Nanobody variants against a peptidylprolyl isomerase

The target is a peptidylprolyl isomerase from Sarcopterygii.

Target sequence: MGVEVETISPGDGRTFPKKGQTCVVHYTGMLQNGKKFDSSRDRNKPFRFKTGRQEVIKGFEEGTAQMSLGQRAKLTCTPDVAYGATGHPGVIPPNATLIFDVELLRLE

Starting nanobody, numbered sequentially along the chain: QLQLVESGGGLVQAGGSMRLSCAASGSIIGYVMGWHRQAPGKQRELVAAIYYDATTYDDSVKGRFTISRDNTKNTVYLQMNSLKVEDTAVYYCARSVLLRIRERYWGQGTQVTVSS

Predicted structure:
């Protein structure tokens, strides 16, 4: 239960996000059927968040924390670490498992 | 810093129509854009949201209000028809990222007053 992290491209294998650091990523979020629901690439701007601050859904934070600098990974987030039974009306169904393609570009 | 500027509010009779605009100083593509309202003594509540082609409406405004956007003008609209006295509130535009739990950018608000 939680987030599964599968490497697409390896990172440096030693530089991991520390609580309070800013993670700079590109990501694309998809439903299990492959339908995109969110992407920093559509905004043409890397997404920034501070780890350990609950700024994003739990699975995204926990999954990104397992990635090393430069890594690209597939995160599979079960509903309990995503939007749960509520979902997000019109966008994320109730009890949805979400898939993120995440690239950890920088730590600041 | 992103700025959101609401306009189009004012006084209108019950049964009337009004269109609100929200001009953003930056791109709205790929963001959740929404209208919220706050009546005196009440908490700010979601009225309508638009994200790509998906729209969401509070039950109290369904069939009467329509949210839309013009990405080339970085502007979001709220068309309000069949207005009721209960719709009286300050209306706020908001921009957020779906992935973020808490943070969103807010405009200053525009007053809508519906008289009987």
């Amino acid at each position: 239960m939680g987030v599964e992290v599968e490497t697409i491209s390896p990172g440096d294998g030693r530089t991991f996000p520390k609580k309070g650091q800013t993670c700079v990523v590109h990501y694309t979020g998809m439903l299990q059927n492959g339908k995109k629901f969110d992407s920093s690439r559509d905004r043409n701007k890397p997404f920034r968040f501070k780890t350990g601050r609950q700024e994003v859904i739990k699975g995204f934070e926990e999954g990104t924390a397992q990635m090393s600098l430069g890594q690209r990974a597939k995160l599979t987030c079960t509903p309990d670490v995503a939007y749960g039974a509520t979902g997000h009306p019109g966008v994320i169904p109730p009890n949805a498992t979400l898939i993120f393609d995440v690239e950890l570009l920088r730590l600041e | 810093q992103l700025q959101l500027v609401e306009s189009g509010g004012g006084l209108v009779q019950a049964g009337g129509s009004m269109r609100l605009s929200c001009a953003a100083s930056g791109s709205i593509i790929g963001y959740v854009m929404g209208w919220h309202r706050q009546a005196p003594g009440k908490q700010r509540e979601l009225v309508a949201a638009i994200y790509y082609d998906a729209t969401t409406y509070d039950d109290s405004v369904k069939g009467r209000f329509t949210i839309s956007r013009d990405n080339t003008k970085n502007t979001v609209y709220l068309q309000m028809n069949s207005l009721k006295v209960e719709d009286t509130a300050v209306y706020y535009c908001a921009r957020s990222v779906l992935l973020r739990i808490r943070e969103r950018y807010w405009g200053q608000g525009t007053q809508v007053t519906v008289s009987s």

All structures and binding effects described here are computed, and none is measured.

Step 1. With Y31D, Y51I and L99K, the nanobody is far less likely to bind, by the model. In the starting parent, binder Tyr31 (CDR1) rests on target Arg43, and Tyr51 (CDR2) hydrogen-bonds to target Phe37 and Asp38. Leu99 (CDR3) fills a pocket of target Tyr27, Phe47, Val56, Ile57, Phe60 and Phe100. Burying a charged lysine there is probably costly, but the variant cannot be placed reliably, so the cause is uncertain.

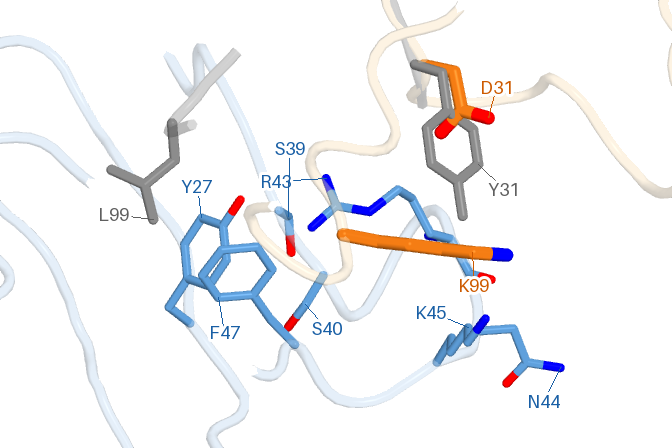
L99K and Y31D laid onto the parent's pose near target Tyr27, Arg43 and Phe47, with old side chains gray, new ones orange and target residues blue. Each close-up shows one of several predicted models, with close polar atoms joined by dashes; the text goes by what most predictions agree on, which may be fewer bonds.

Step 2. The pair Y51W and V97E is computed to be strongly unfavorable. Binder Val97, in CDR3, lies against target Arg43 and Phe47, whereas glutamate keeps only Phe47. Trp51 still covers target Phe37 and Val91 but makes neither of the tyrosine's hydrogen bonds, and binder Tyr52 loses its bond to target Asp42. A carboxylate beside an aromatic ring may be the problem, though the two mutations are not separated.

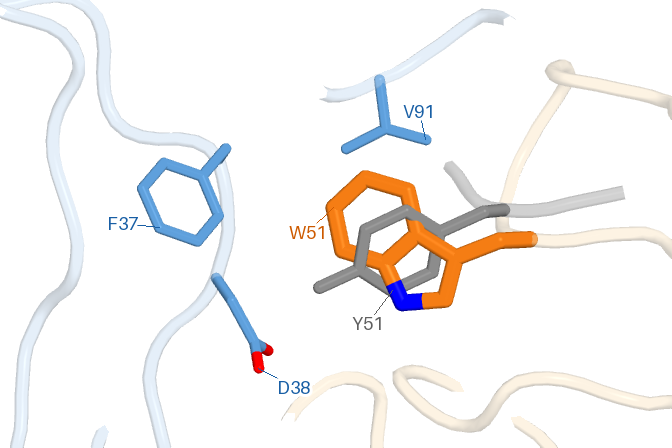
Y51W beside target Phe37, Asp38 and Val91.

Step 3. Under Y31L and L99V, the modelled interface deteriorates sharply. The shorter Val99 gains a backbone hydrogen bond with target Ile57 but no longer packs against Val56, Ile57 or Phe60, which suggests an underfilled pocket. Leu31 only grazes target Arg43, and the bond from binder Tyr52 to target Asp42 again disappears.

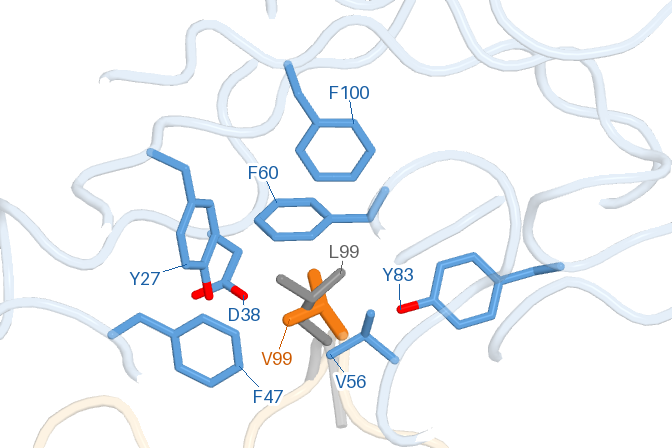
L99V among target Tyr27, Phe47, Val56, Phe60 and Phe100.

Step 4. Y52H with L99V makes the design less likely to bind, by the model. His52 preserves the CDR2 hydrogen bond to target Asp42. Val99 reaches target Phe60 this time and forms backbone bonds with Asp38 and Ile57, yet it still lacks leucine's packing against Val56 and Ile57. The added bonds apparently do not make up for lost nonpolar contact.

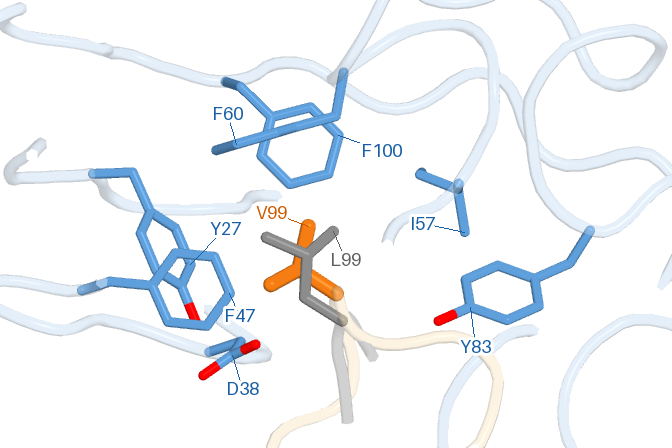
L99V with target Asp38, Phe47, Ile57 and Phe60.

Step 5. V97I is computed to be favorable, and this variant becomes the parent. Ile97 touches the same target residues as valine, Arg43 and Phe47. With no new partner to explain the gain, a plausible reading is that the extra carbon fits more snugly against the phenyl ring and the aliphatic part of the arginine.

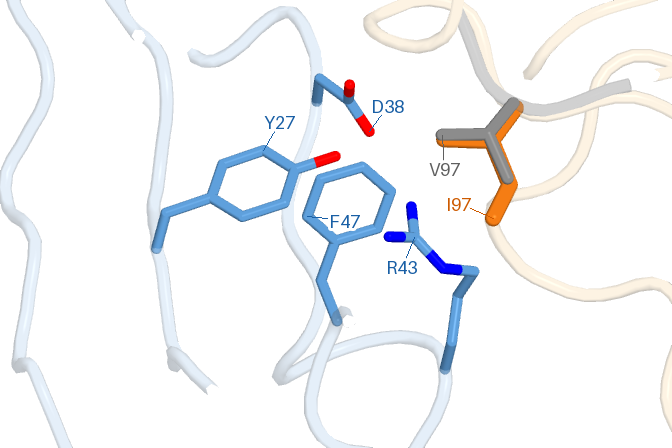
V97I next to target Arg43 and Phe47.

Step 6. The modelled interface deteriorates severely with the CDR3 mutations L98D and R102K. Binder Leu98 sits against target Phe37 and His88, with its backbone bonded to Tyr83. In the variant the pose shifts: Asp98 moves to target Phe47, Lys102 settles against target Tyr83 and His88, and binder Tyr51 loses both hydrogen bonds. The aromatic site may be rejecting the acid.

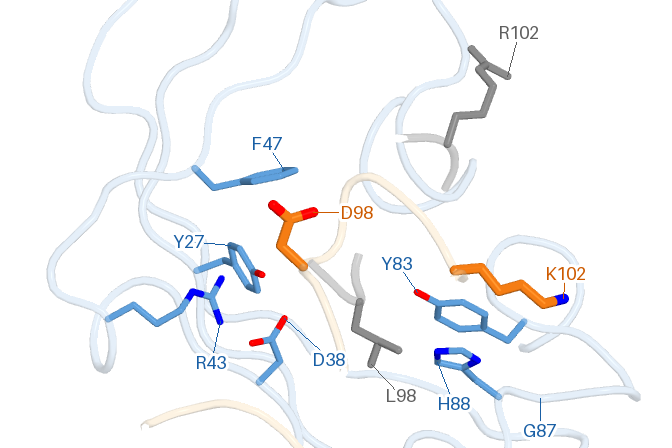
L98D and R102K with target Phe47, Tyr83 and His88.

Step 7. L98N alone is computed to be unfavorable. Asn98 adds hydrogen bonds to target Phe37 and Asp38 but gives up the contact with His88, while binder Gly30 loses its backbone bond to target Arg43. Asparagine is close to leucine in size, so the result suggests that this site prefers a nonpolar side chain.

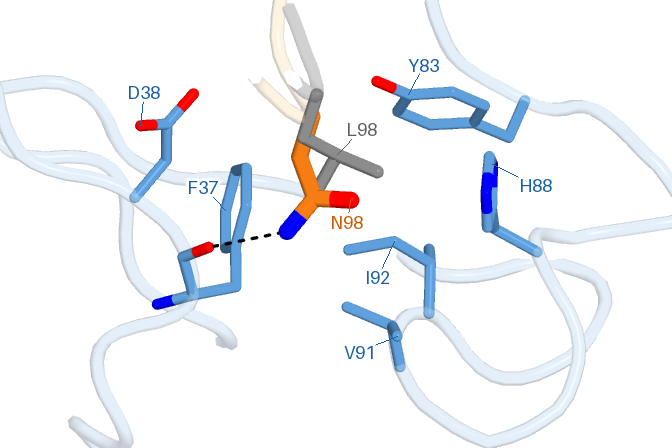
L98N near target Phe37, Asp38, Tyr83 and His88.

Step 8. A54I and L99P leave the modelled interface about as good as before, and the parent is retained. Pro99 touches all six pocket residues that leucine does, and its backbone bonds with target Ile57 and Tyr83. Position 54, in CDR2, stays at the fringe with either side chain. Full nonpolar coverage of the pocket may be why proline is tolerated.

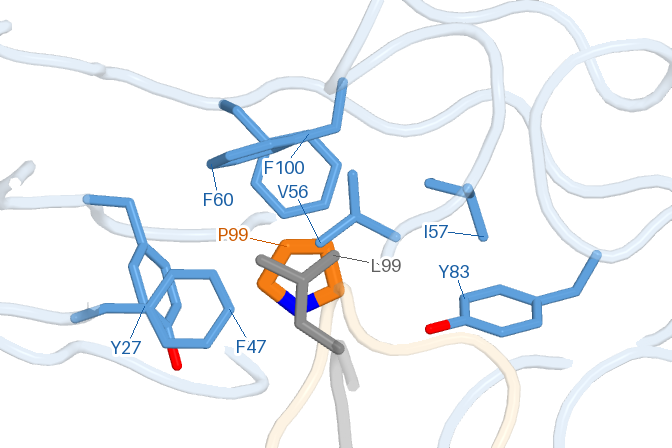
L99P among target Tyr27, Phe47, Val56, Ile57, Phe60 and Phe100.

Step 9. Y51A is computed to be roughly neutral and is not carried forward. Alanine gives up the hydrogen bonds to the target's Phe37 backbone and Asp38, along with nearly all the ring's packing. Neighboring binder Tyr52 picks up contacts with target Lys36, Phe37 and Asp38, which may compensate. A residue with many contacts can still be dispensable.

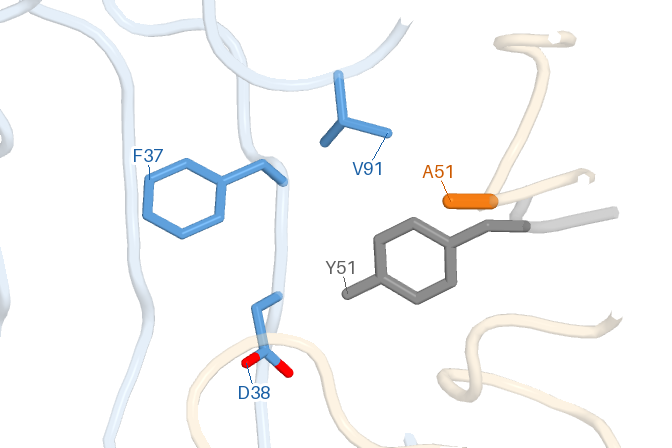
Y51A beside target Phe37, Asp38 and Val91.

Step 10. With I29W and I101L the modelled interface improves, and both mutations enter the parent. Leu101, in CDR3, keeps the backbone pairing with target Glu55 and the packing on Glu55 and Val56, and extends to Ile57. Trp29, in CDR1, leans on target Asp42, and binder Tyr52 gains a bond to the backbone of target Ser39. Either mutation could account for the gain.

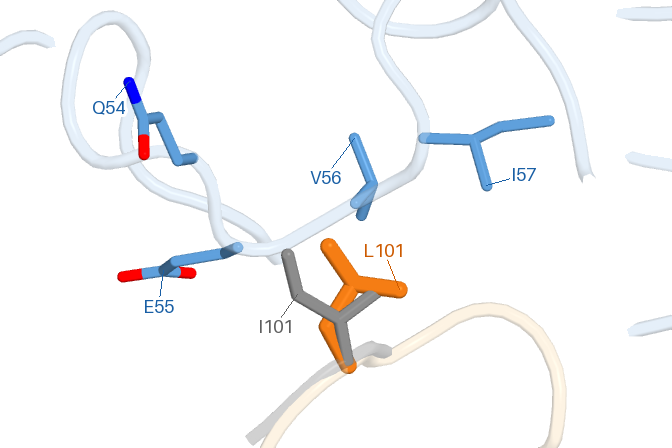
I101L along target Gln54, Glu55, Val56 and Ile57.

Step 11. A variant carrying Y52R, R100M and L101E is much less likely to bind, by the model. Arg52 loses the hydrogen bonds to target Ser39 and Asp42. Met100 still lies on target Phe47 but cannot reproduce arginine's salt bridge with Glu55 or its bond to the Arg48 backbone. Glu101 retains only the backbone pairing with target Glu55, itself an acid. All three changes plausibly contribute.

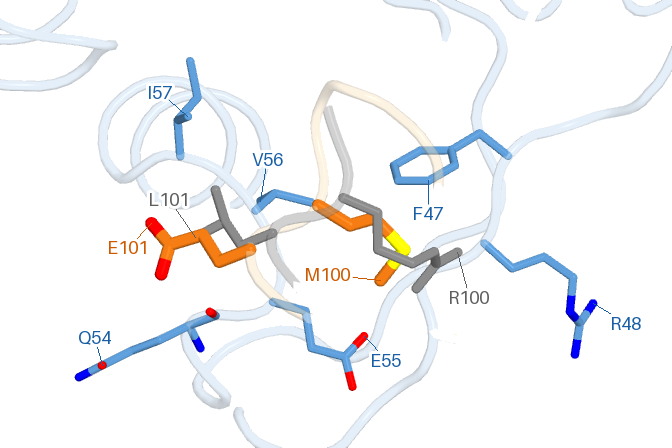
R100M and L101E with target Phe47, Arg48, Glu55 and Val56.

Step 12. Together, I97W and L99I are computed to be highly unfavorable. Trp97 keeps target Arg43 and Phe47 and adds a hydrogen bond to Tyr27. Ile99, branched next to the backbone like valine, stops packing against target Val56 and Ile57, and binder Tyr52 loses its hold on target Ser39 and Asp42. Poor pocket fit, the bulk of tryptophan or both may be responsible.

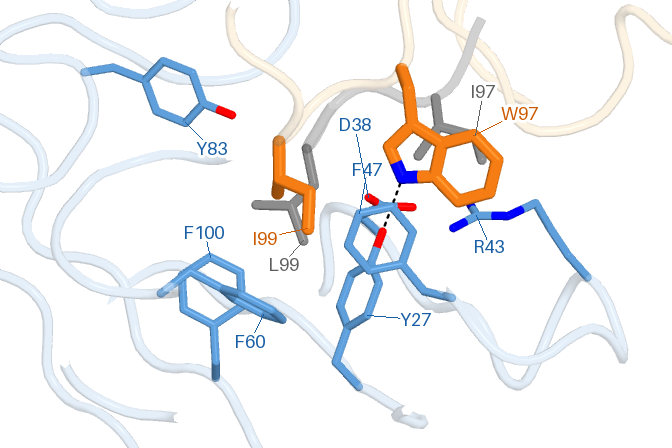
L99I and I97W with target Tyr27, Arg43, Phe47 and Phe60.

Step 13. After Y51H the design is about as likely to bind as its parent, by the model, so the parent stays. His51 keeps the bond to the backbone of target Phe37 and the contact with Val91, but drops the bond to Asp38. Binder Tyr52 spreads onto target Phe37 and Asp38, much as it does beside alanine.

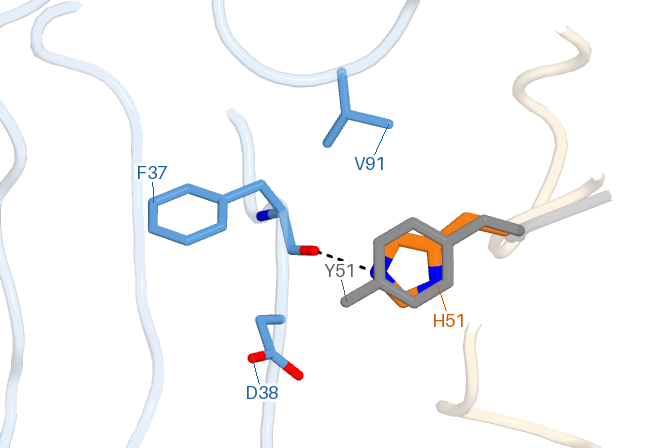
Y51H beside target Phe37, Asp38 and Val91.

Step 14. The single mutation Y52V makes the modelled interface deteriorate greatly. Valine has no hydrogen-bonding group to offer target Asp42 or the Ser39 backbone, and it hardly reaches the surface. Binder Tyr51 takes over those two bonds but abandons its own. Position 52 therefore appears to need a reach and polarity that position 51 can do without.

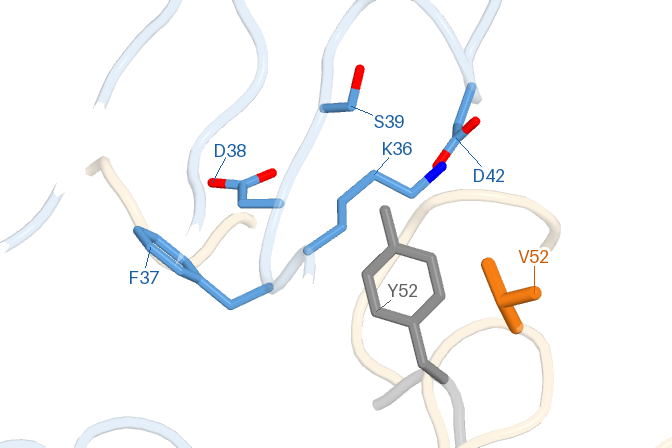
Y52V near target Phe37, Asp38, Ser39 and Asp42.

Step 15. L99R combined with L101F is computed to be very unfavorable. Arg99 forms a salt bridge with target Asp38, but it also approaches the like charge of target Arg43 and packs against only Phe47 in the pocket. Phe101 leaves the target's Glu55 to Ile57 loop for Tyr83, losing the backbone pairing. One new ion pair seems a poor exchange for these contacts.

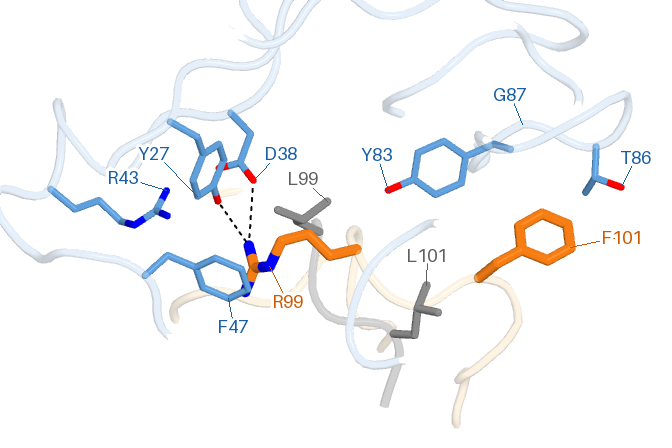
L99R and L101F with target Asp38, Arg43, Phe47 and Tyr83.

Step 16. W29I, Y51H and L98V give a design that is more likely to bind, by the model, and it becomes the parent. Val98 holds leucine's contacts with target Phe37, Tyr83 and His88 and adds Asp38 and Val91. His51 keeps the bond to target Phe37, and binder Arg102 gains one to the backbone of target Arg53. The restored Ile29 scarcely meets the target, so tryptophan looks unnecessary there. Val98 is a plausible source of the gain, but no variant isolates it.

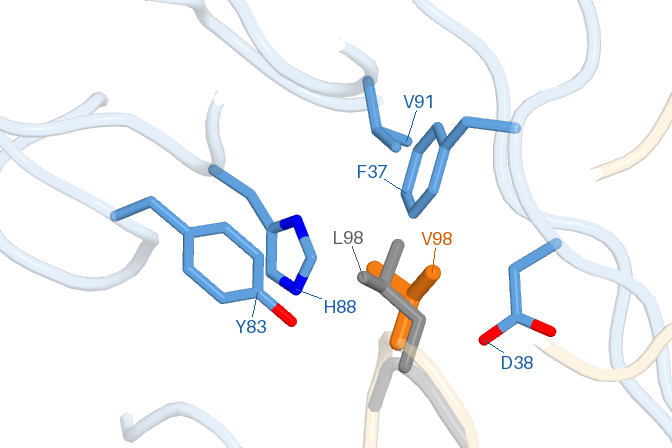
L98V among target Phe37, Asp38, Tyr83, His88 and Val91.

Step 17. On its own, L99F is computed to be strongly unfavorable. Phe99 touches five of the six pocket residues but loses target Ile57 and the backbone bond to Asp38. Binder Leu101 also comes away from target Ile57, and binder Gly30 and Arg102 each lose a hydrogen bond. The ring is probably too large to seat without disturbing its neighbors, so shape seems to matter as well as hydrophobicity.

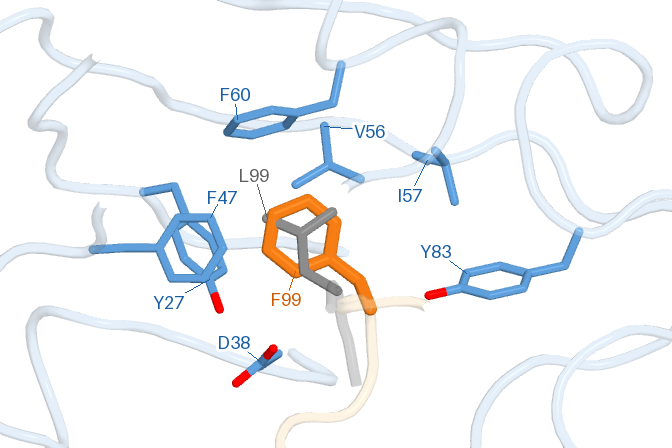
L99F among target Tyr27, Phe47, Val56, Ile57 and Phe60.

Step 18. With G30N, L99I and R102H, the modelled interface deteriorates steeply. Asn30, in CDR1, trades the backbone bond to target Arg43 for contacts with Asp42. His102 has no stable partner, whereas arginine bonds to the backbones of target Arg53 and Gln54. Ile99 again fails to pack against target Val56 and Ile57, a recurring loss that makes it a likely contributor.

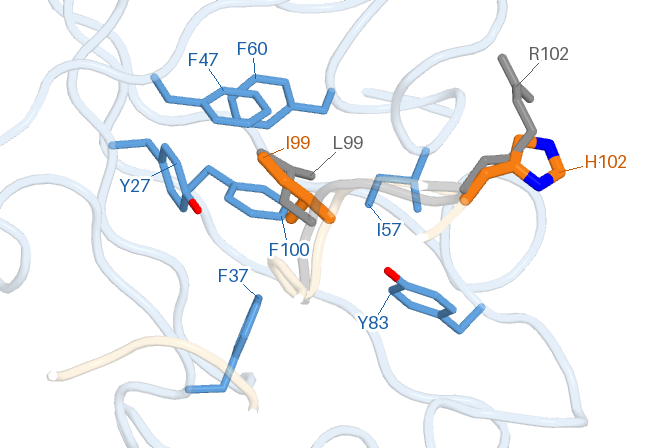
L99I and R102H with target Tyr27, Phe47, Ile57 and Phe60.

Step 19. R102S is computed to make little difference, and the parent is kept. Ser102 makes no lasting contact, giving up the bonds to target Arg53 and Gln54 and the packing against Gln54. These loop contacts seem to be worth little, perhaps because water replaces them easily.

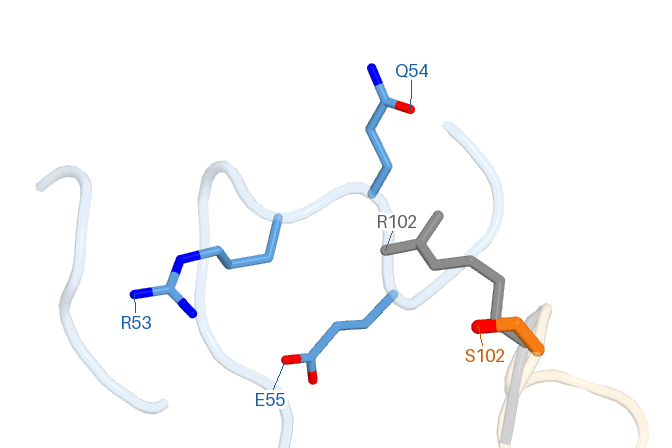
R102S near target Arg53, Gln54 and Glu55.

The best design overall is that of step 16, which differs from the start by Y51H, V97I, L98V and I101L. By the model, it is far more likely to bind than the starting nanobody.

Final sequence: QLQLVESGGGLVQAGGSMRLSCAASGSIIGYVMGWHRQAPGKQRELVAAIHYDATTYDDSVKGRFTISRDNTKNTVYLQMNSLKVEDTAVYYCARSIVLRLRERYWGQGTQVTVSS

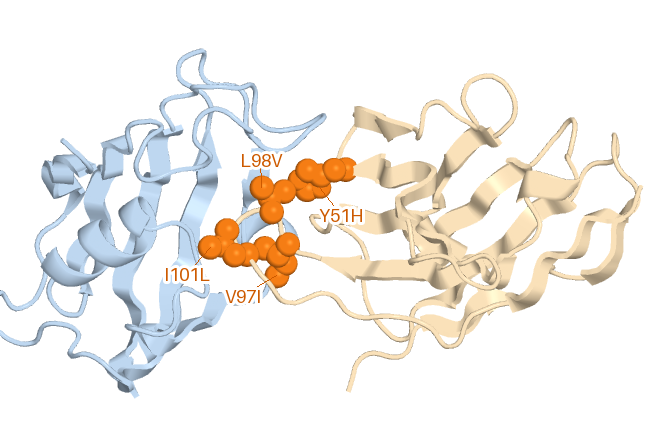
The whole final complex, with the target pale blue, the binder pale orange and the side chains that differ from the start as orange spheres.

The predictions favor a binder whose CDR3 presents a run of well-fitted aliphatic side chains. At its center, Leu99 fills the target pocket of Tyr27, Phe47, Val56, Ile57, Phe60 and Phe100. Proline, tested alongside A54I, is the only replacement tried that covers the whole pocket and holds level. Around this anchor, the favored design has Ile97 on target Arg43 and Phe47, Val98 on target Phe37 and His88, and Leu101 along target Glu55 to Ile57. Binder Arg100 adds a salt bridge to target Glu55, although its value is not tested alone.

Outside CDR3, the predictions favor Tyr52, whose polar ring reaches target Ser39 and Asp42. Binder Gly30 and Tyr31 meet target Arg43, but their separate contributions are unresolved. Binder position 51 accepts alanine or histidine, and position 102 accepts serine.

The predictions argue against phenylalanine at binder position 99, asparagine at 98 and valine at 52, each of which is unfavorable alone. On the weaker evidence of combined mutations, they also disfavor valine or isoleucine at 99 and a charged side chain at 97, 98, 99 or 101. Extra hydrogen bonds are not expected to make up for lost packing in the pocket.